Editing a nanobody against a DUF6678 family protein

The target was a DUF6678 family protein from Paludisphaera, possibly a single domain of it: MRAQERELEAWRRYVARENLVSAMNATKWREATEAMRGLAGGPPGFRIKDLQGLEPGPATVDREWIYHPRPWETIEWLDIGPDLRRDEIIATLKKVGAPISLEGGRVRIWGWLRPGVAPAFL

The starting binder was a nanobody of 116 residues: QVQLQESGGGLVQPGGSLRLSCAASGDISNFISLGWYRQSPGKQRELVATINKAGNPLHVYSVKGRFTISRENAKNAWYLQMNSLKPEDTGVYYCHASFKGRRSSWGQGTQVTVSS

This is the structural model for those sequences.
Amino acid sequence: MRAQERELEAWRRYVARENLVSAMNATKWREATEAMRGLAGGPPGFRIKDLQGLEPGPATVDREWIYHPRPWETIEWLDIGPDLRRDEIIATLKKVGAPISLEGGRVRIWGWLRPGVAPAFL
Amino acid sequence: QVQLQESGGGLVQPGGSLRLSCAASGDISNFISLGWYRQSPGKQRELVATINKAGNPLHVYSVKGRFTISRENAKNAWYLQMNSLKPEDTGVYYCHASFKGRRSSWGQGTQVTVSS
Repeated sequence: MRAQERELEAWRRYVARENLVSAMNATKWREATEAMRGLAGGPPGFRIKDLQGLEPGPATVDREWIYHPRPWETIEWLDIGPDLRRDEIIATLKKVGAPISLEGGRVRIWGWLRPGVAPAFL
Repeated sequence: QVQLQESGGGLVQPGGSLRLSCAASGDISNFISLGWYRQSPGKQRELVATINKAGNPLHVYSVKGRFTISRENAKNAWYLQMNSLKPEDTGVYYCHASFKGRRSSWGQGTQVTVSS
């Protein structure tokens, strides 16, 4: 309890200090993950950049949309694919109202925006 | 440098409506994204809605169905129609425009208060 409270306070101080803008919350992450798990053919591969984490490597792929070791609200962005179902993934996420852009061959869901970051939202 | 000015904020009862306007000084024809953000006391500024160059809107879950972003092609302006307002919508609303090269502009903000 105390360690978790200190971690949450540190995270809040970080987002305030860096002037981060919130683009997602717990409910929206739940809706997005449920939508991706429900795709015909199974959940797509993804990779995550946590707020205070390193960028994931180019080969990083996870398919376990249920699991994240920290609250989903701490995710800076999540990249989906490459996946042949890209248009279906985009349409599905737009129905959810998730803030998405195309980043190379991947669909990126934005959790937080840093100063100077201005995604071309779909 | 493009300067942005919000208008249309105010005090309204729950269930009421407001229409925010953002006027830009200068040419915004090369924008990437136009948007509305809000900040409640003690919280981080959060995305509310954006509209891209193709005219496609994005509304976050908490305002979907209640708020509508729009843009007039012939004007240097965009709008946020806010219906069915709730106390949790209270905050300072900022308009925002982004451009190629990581350039962007913020308005100074307009207060929206939803209270009995």

The site lay mostly in the target's loops: L20 to A23 with N25, G97 to P99, and the tail from W112 to L122. Its helices added V15, K28 and K94. This surface was largely nonpolar, with many small residues and prolines.

All structures and binding changes here were computed by a model, not measured. Numbering runs sequentially along each chain, without an antibody scheme. Every design was made by editing the baseline, meaning the best binder so far.

Design 1 combined I to K at position 32, in the binding loop CDR1, with L to F at position 58, in CDR2. The starting binder could not be placed reliably on the target, so none of its residues had known partners. The edits loosened its predicted grip. Placement stayed uncertain, leaving no contacts to explain the loss.

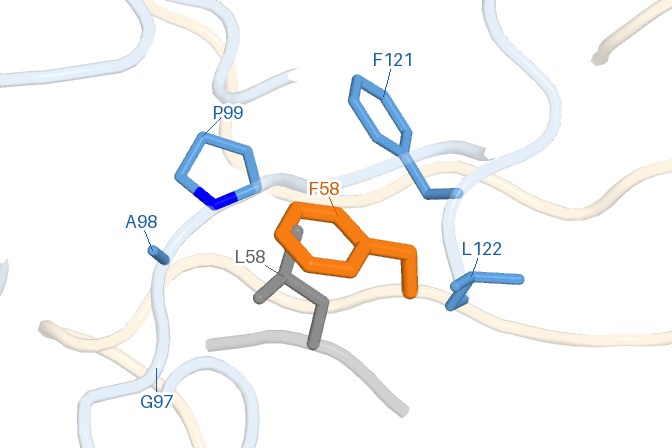
L to F at position 58 is shown with target G97 to P99, F121 and L122, the old side chain in gray, the new in orange and the target residues in blue. These views use one predicted model apiece and draw its polar contacts as dashes; some don't hold up in repeat predictions, and the text doesn't count them.

Design 2 tested I to K at position 32 alone, and the predicted effect on binding was unfavorable. No dependable pose emerged. A flexible, charged side chain apparently served less well than a branched, nonpolar one in this starting sequence.

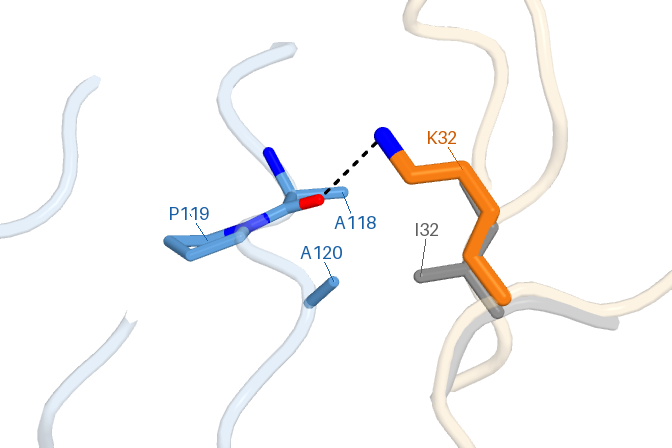
I to K at position 32 is shown with target A118, P119 and A120.

Design 3 joined I to K at position 32 to two CDR3 edits, R to G at position 102 and S to N at position 104. Its modelled binding underperformed the baseline, again without a settled pose. The CDR3 pair did not make up for the lysine.

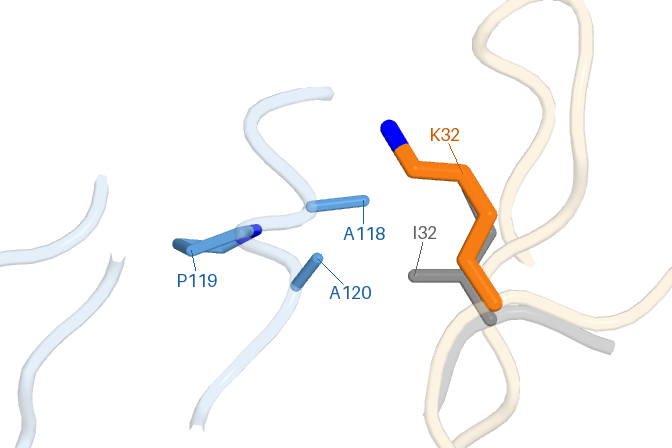
I to K at position 32 appears beside target A118 to A120.

Design 4 carried S to Y at position 33 in CDR1, with T to D at position 50 and L to S at position 58 in CDR2. With these included, the binder was expected to trail the baseline. Its placement was doubtful, and the effects of bulk, charge and lost nonpolar surface could not be separated.

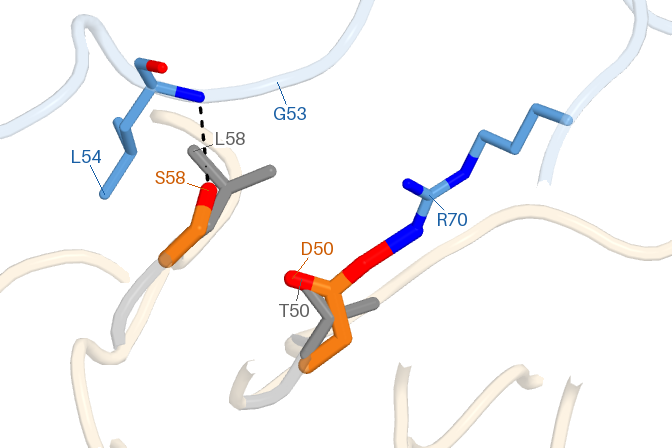
L to S at position 58 and T to D at position 50 are shown on superimposed binders with target G53, L54 and R70.

Design 5 altered the binder by I to P at position 32, S to Y at position 33 and R to G at position 102. Its computed grip weakened. Proline restricts a backbone and glycine frees it, so the loops may have changed shape, but no trustworthy pose supported that idea.

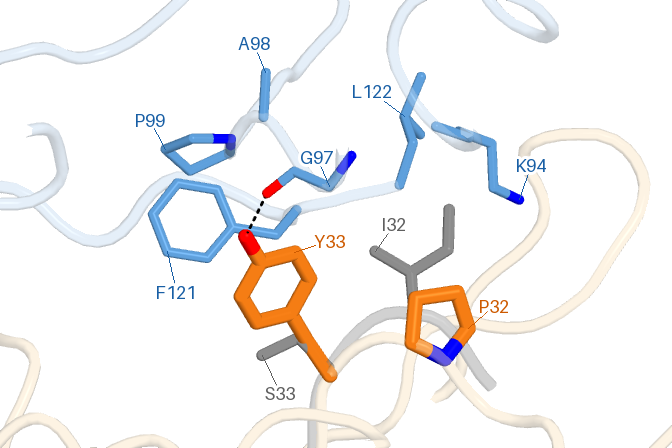
S to Y at position 33 and I to P at position 32 are shown on superimposed binders with target K94, G97 to P99, F121 and L122.

Design 6 paired N to S at position 52, in CDR2, with S to G at position 98, in CDR3. The binding prediction was unfavorable. Both edits made residues smaller, but with the complex unresolved, the cause was unclear.

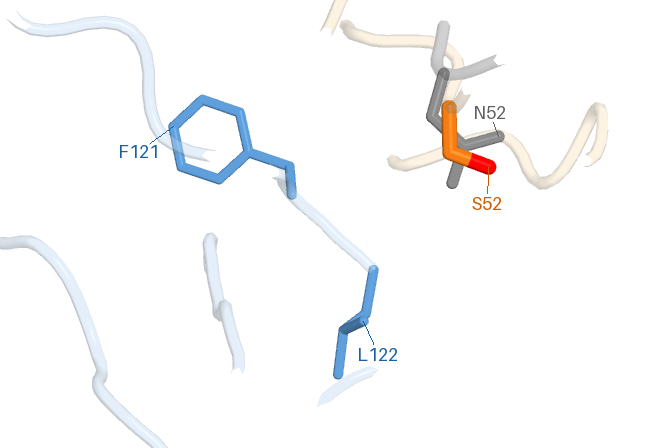
N to S at position 52 is shown with target F121 and L122.

Design 7 isolated S to N at position 104. Its predicted binding fell short of the baseline. The edit exchanged a small hydroxyl for a larger amide, and there were no reliable contacts to show why that mattered.

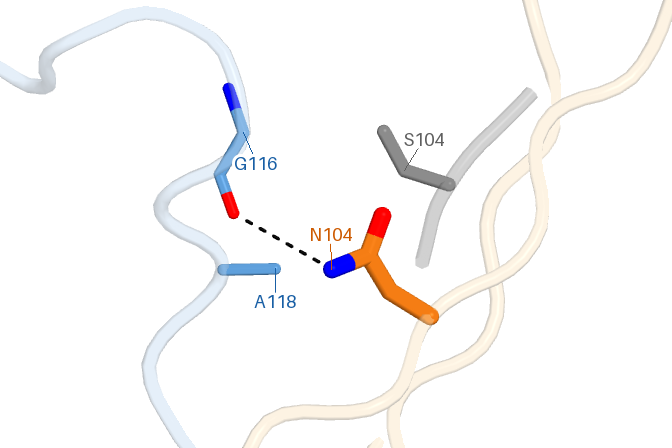
S to N at position 104 is shown with target G116 and A118.

Design 8 introduced N to L at position 52, L to Y at position 58 and S to D at position 98. With this set, the binder was predicted to bind less well than the baseline. It found no convincing position on the target, and no single edit could be blamed.

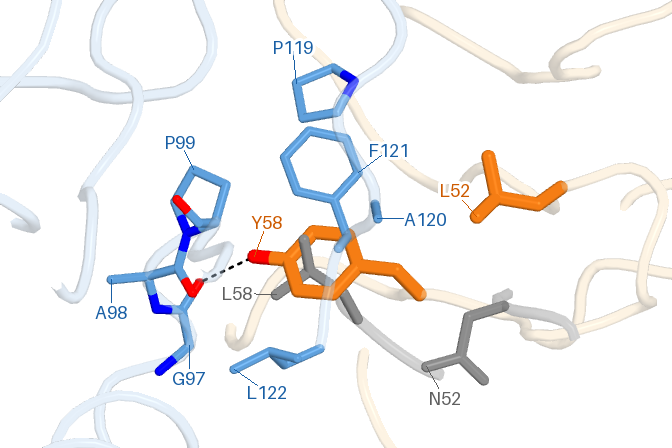
L to Y at position 58 and N to L at position 52 appear with target G97 to P99 and P119 to L122.

Design 9 brought in I to W at position 32, S to K at position 33 and N to M at position 52. The modelled grip loosened. The larger side chains might have crowded the loops, although the pose was too uncertain to tell.

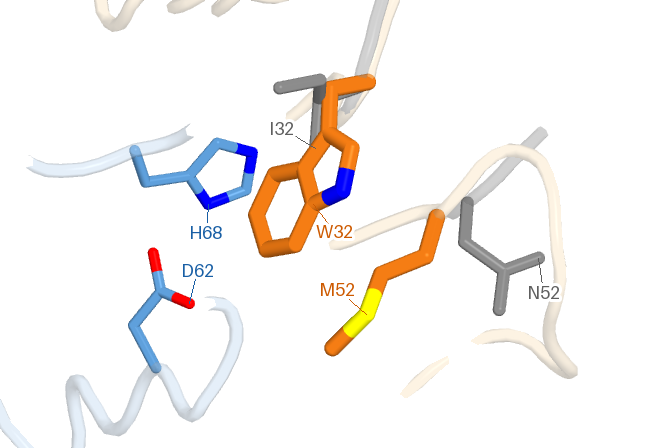
I to W at position 32 and N to M at position 52 are shown on superimposed binders with target D62 and H68.

Design 10 tested I to F at position 32 with L to M at position 58, and the computed effect on binding was unfavorable. Both positions stayed nonpolar, and no firm pose explained the result. The starting sequence remained the baseline.

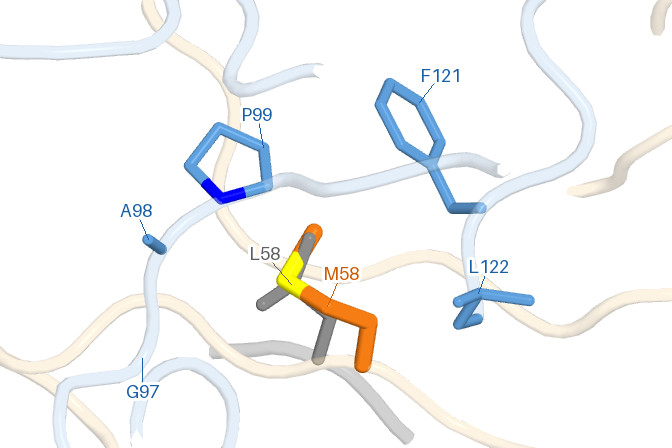
L to M at position 58 is shown with target G97 to P99, F121 and L122.

Design 11 made one edit, S to G at position 98. Its predicted binding outperformed the baseline, and the edit was carried forward. The binder now had a credible pose, in which its G98 just grazed target A118. So slight a contact suggested that the benefit came from making room or letting CDR3 bend differently. The comparison also implied that serine at position 52 had been the liability in design 6.

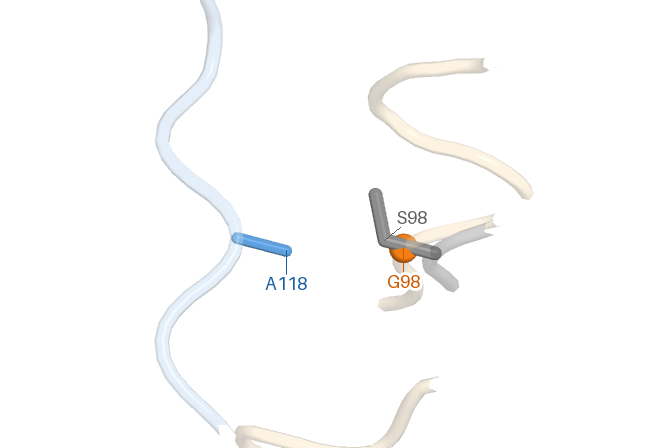
S to G at position 98 is shown with target A118.

Design 12 made two CDR2 edits, K to S at position 53 and L to F at position 58. Binder K53 had no consistent partner, while binder L58 rested against target G97, P99 and F121. With both edits included, the binder was expected to outbind the baseline, and both were kept.

Binder S53 likewise had no lasting contact, but binder F58 retained the leucine's partners and added target A98. Binder S33, L47 and N52 gained packing against target A118, F121 and A120, respectively. Meanwhile binder I32 left target A118, binder Y61 left target E31, and binder K64 lost a hydrogen bond to the backbone of target K95. The broad ring plausibly covered the nonpolar patch better, though neither edit was tested alone.

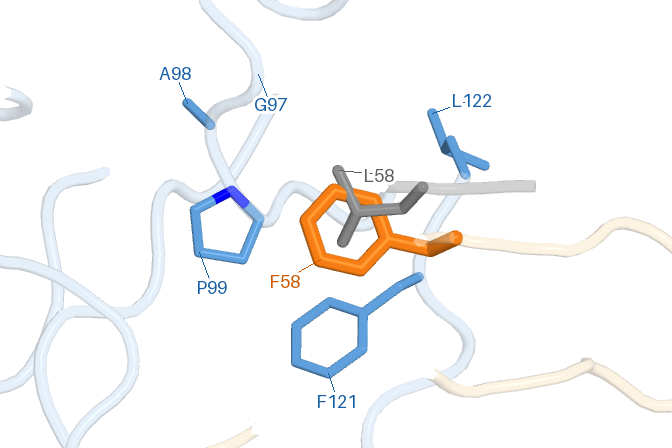
L to F at position 58 appears beside target G97 to P99, F121 and L122.

Design 13 altered the binder by I to E at position 32 and P to N at position 57, in CDR2. The isoleucine had packed against target A120, and the proline had brushed target L122. The predicted grip loosened. Binder E32 made only glancing contact with target A120, while binder N57 still brushed target L122. Lost packing or the loss of proline's rigidity could have been responsible.

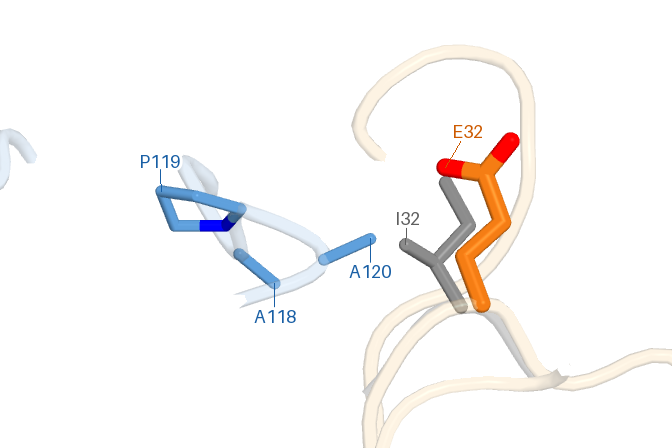
I to E at position 32 is shown with target A118, P119 and A120.

Design 14 tested F to Y at position 58, G to Q at position 98 and R to T at position 102. Binder F58 had covered target G97 to P99 and F121, and binder G98 had grazed target A118. Binder R102 had hydrogen bonded to the backbone of target P115 and lain against target G116. The binding prediction was strongly unfavorable, and the binder could no longer be placed reliably. A hydroxyl on a nonpolar patch, bulk replacing glycine and a lost arginine bond were all possible causes.

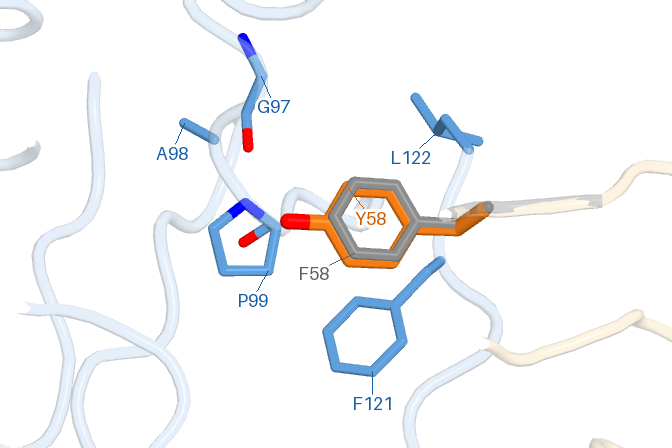
F to Y at position 58 is overlaid on the baseline pose with target G97 to P99, F121 and L122.

Design 15 combined T to M at position 50, N to R at position 52 and R to S at position 102. The threonine had touched target F121, the asparagine had met target A120 and bonded to the backbone of target F121, and the arginine had held target P115 and G116. Modelled binding fell far below the baseline.

The pose shifted. Binder M50 reached target A118 as well as F121, binder R52 bonded to the backbone of target A118 and lay against target P119 and A120, and binder Y61 gained target G97. However, binder S102 had no stable partner, and binder I32, S33 and L47 lost target A120, A118 and A23, respectively. The longer CDR2 side chains may have made their contacts at the cost of displacing others.

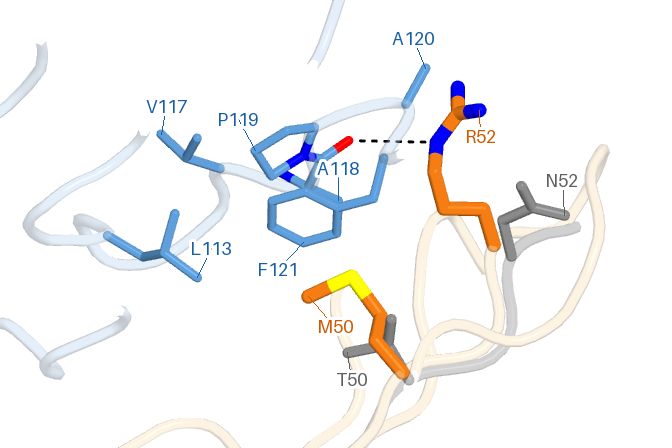
N to R at position 52 and T to M at position 50 are shown on superimposed binders with target L113 and V117 to F121.

Design 16 carried T to I at position 50, G to M at position 98 and R to T at position 102. The threonine had contacted target F121, the glycine target A118, and the arginine target P115 and G116. With these edits, the binder was expected to trail the baseline by a wide margin. No dependable pose remained. As in design 14, filling position 98 while shortening position 102 may have unseated CDR3, though the isoleucine could also have contributed.

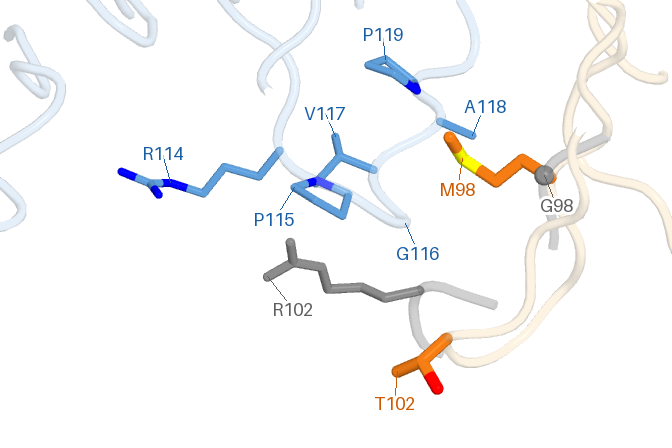
G to M at position 98 and R to T at position 102 are overlaid on the baseline pose with target R114 to P119.

Design 17 altered the binder by I to Y at position 32 and T to V at position 50, where the old residues had rested on target A120 and F121, respectively. The computed grip loosened greatly, and placement became uncertain. Valine resembles threonine in shape but lacks its hydroxyl, so either that loss or the tyrosine's bulk might have disturbed the fit.

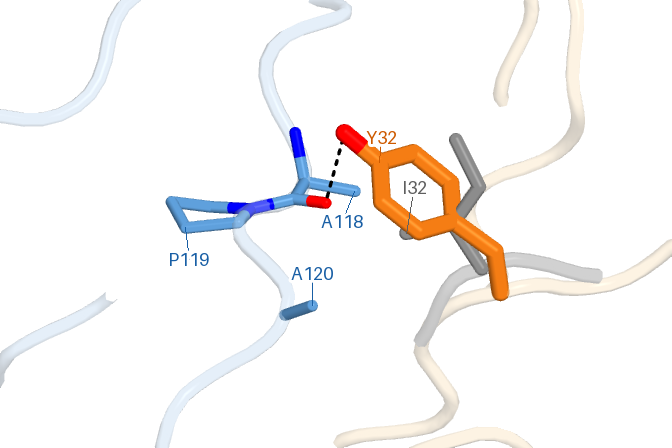
I to Y at position 32 is shown with target A118, P119 and A120.

Design 18 tested I to K at position 32, N to S at position 52 and P to K at position 57. Binder I32 and N52 had both touched target A120, the asparagine also bonding to the backbone of target F121, and binder P57 had brushed target L122. The predicted effect on binding was favorable, and all three edits entered the baseline.

Binder K32 now lay against target P119, binder S52 kept target A120 but gave up the hydrogen bond, and binder K57 only skimmed target L122. Binder S33 gained a hydrogen bond to the backbone of target P119, and binder N56 gained packing against target L122. The loops may have settled more closely along the target's tail, with lysine's hydrocarbon stem suiting the proline ring. Binder K32 and S52 had both been unfavorable earlier, so their effects probably depended on the surrounding sequence, and no one edit could be credited.

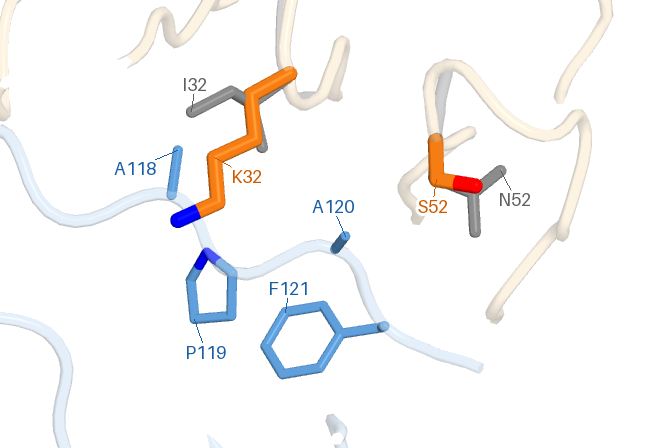
I to K at position 32 and N to S at position 52 are shown with target A118 to F121.

Design 19 combined S to L at position 52, K to S at position 57 and R to I at position 102. The serine had packed against target A120, the lysine had skimmed target L122, and the arginine had bonded to the backbone of target P115. Predicted binding greatly underperformed the baseline, with no reliable pose. Leucine may have crowded the target's tail, and an isoleucine side chain could not replace the arginine's hydrogen bond.

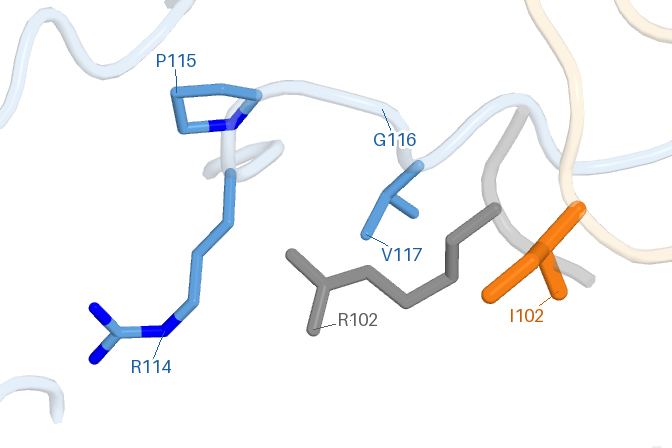
R to I at position 102 is overlaid on the baseline pose with target R114 to V117.

The best binder overall was design 18, which had a confidently modelled interface and was predicted to bind far better than the start. It carried I to K at position 32, N to S at 52, K to S at 53, P to K at 57, L to F at 58 and S to G at 98.

Its sequence was: QVQLQESGGGLVQPGGSLRLSCAASGDISNFKSLGWYRQSPGKQRELVATISSAGNKFHVYSVKGRFTISRENAKNAWYLQMNSLKPEDTGVYYCHAGFKGRRSSWGQGTQVTVSS

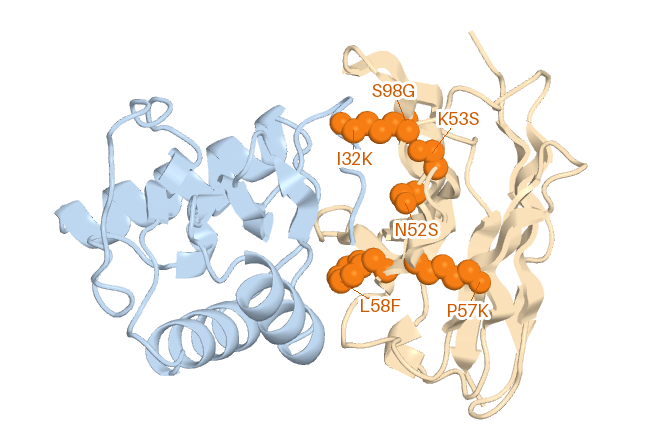
The whole final complex is shown with the target in pale blue, the binder in pale orange and the side chains that differ from the start as orange spheres.

The predictions favored a binder that covered the target's nonpolar loops and hydrogen bonded to their backbone. At the center, they favored phenylalanine at binder position 58, over target G97 to P99 and F121, and threonine at 50, against target F121. Along the tail, they favored small serines at binder positions 33 and 52 and lysine at 32, together following target A118 to A120. Binder N56 met target L122, and the long hydrogen bond donor R102 reached target P115. Glycine at binder position 98 was the only edit shown to help by itself.

The unedited framework carried the rest of the modelled interface. Binder Y37 and R45 packed against target V21, binder Q44 against target V15 and W112, binder L47 against target A23 and F121, and binder Y61 against target N25 and K28. Binder Y61 also hydrogen bonded to target N25, and the backbones of binder R45 and L47 bonded to that of target S22.

The predictions disfavored designs that enlarged binder positions 52 or 98, put an aromatic ring or an acid at 32, or replaced binder T50 or R102, although those edits always came with others. Above all, they favored side chains that fitted together along the target's tail over longer ones that merely added contacts of their own.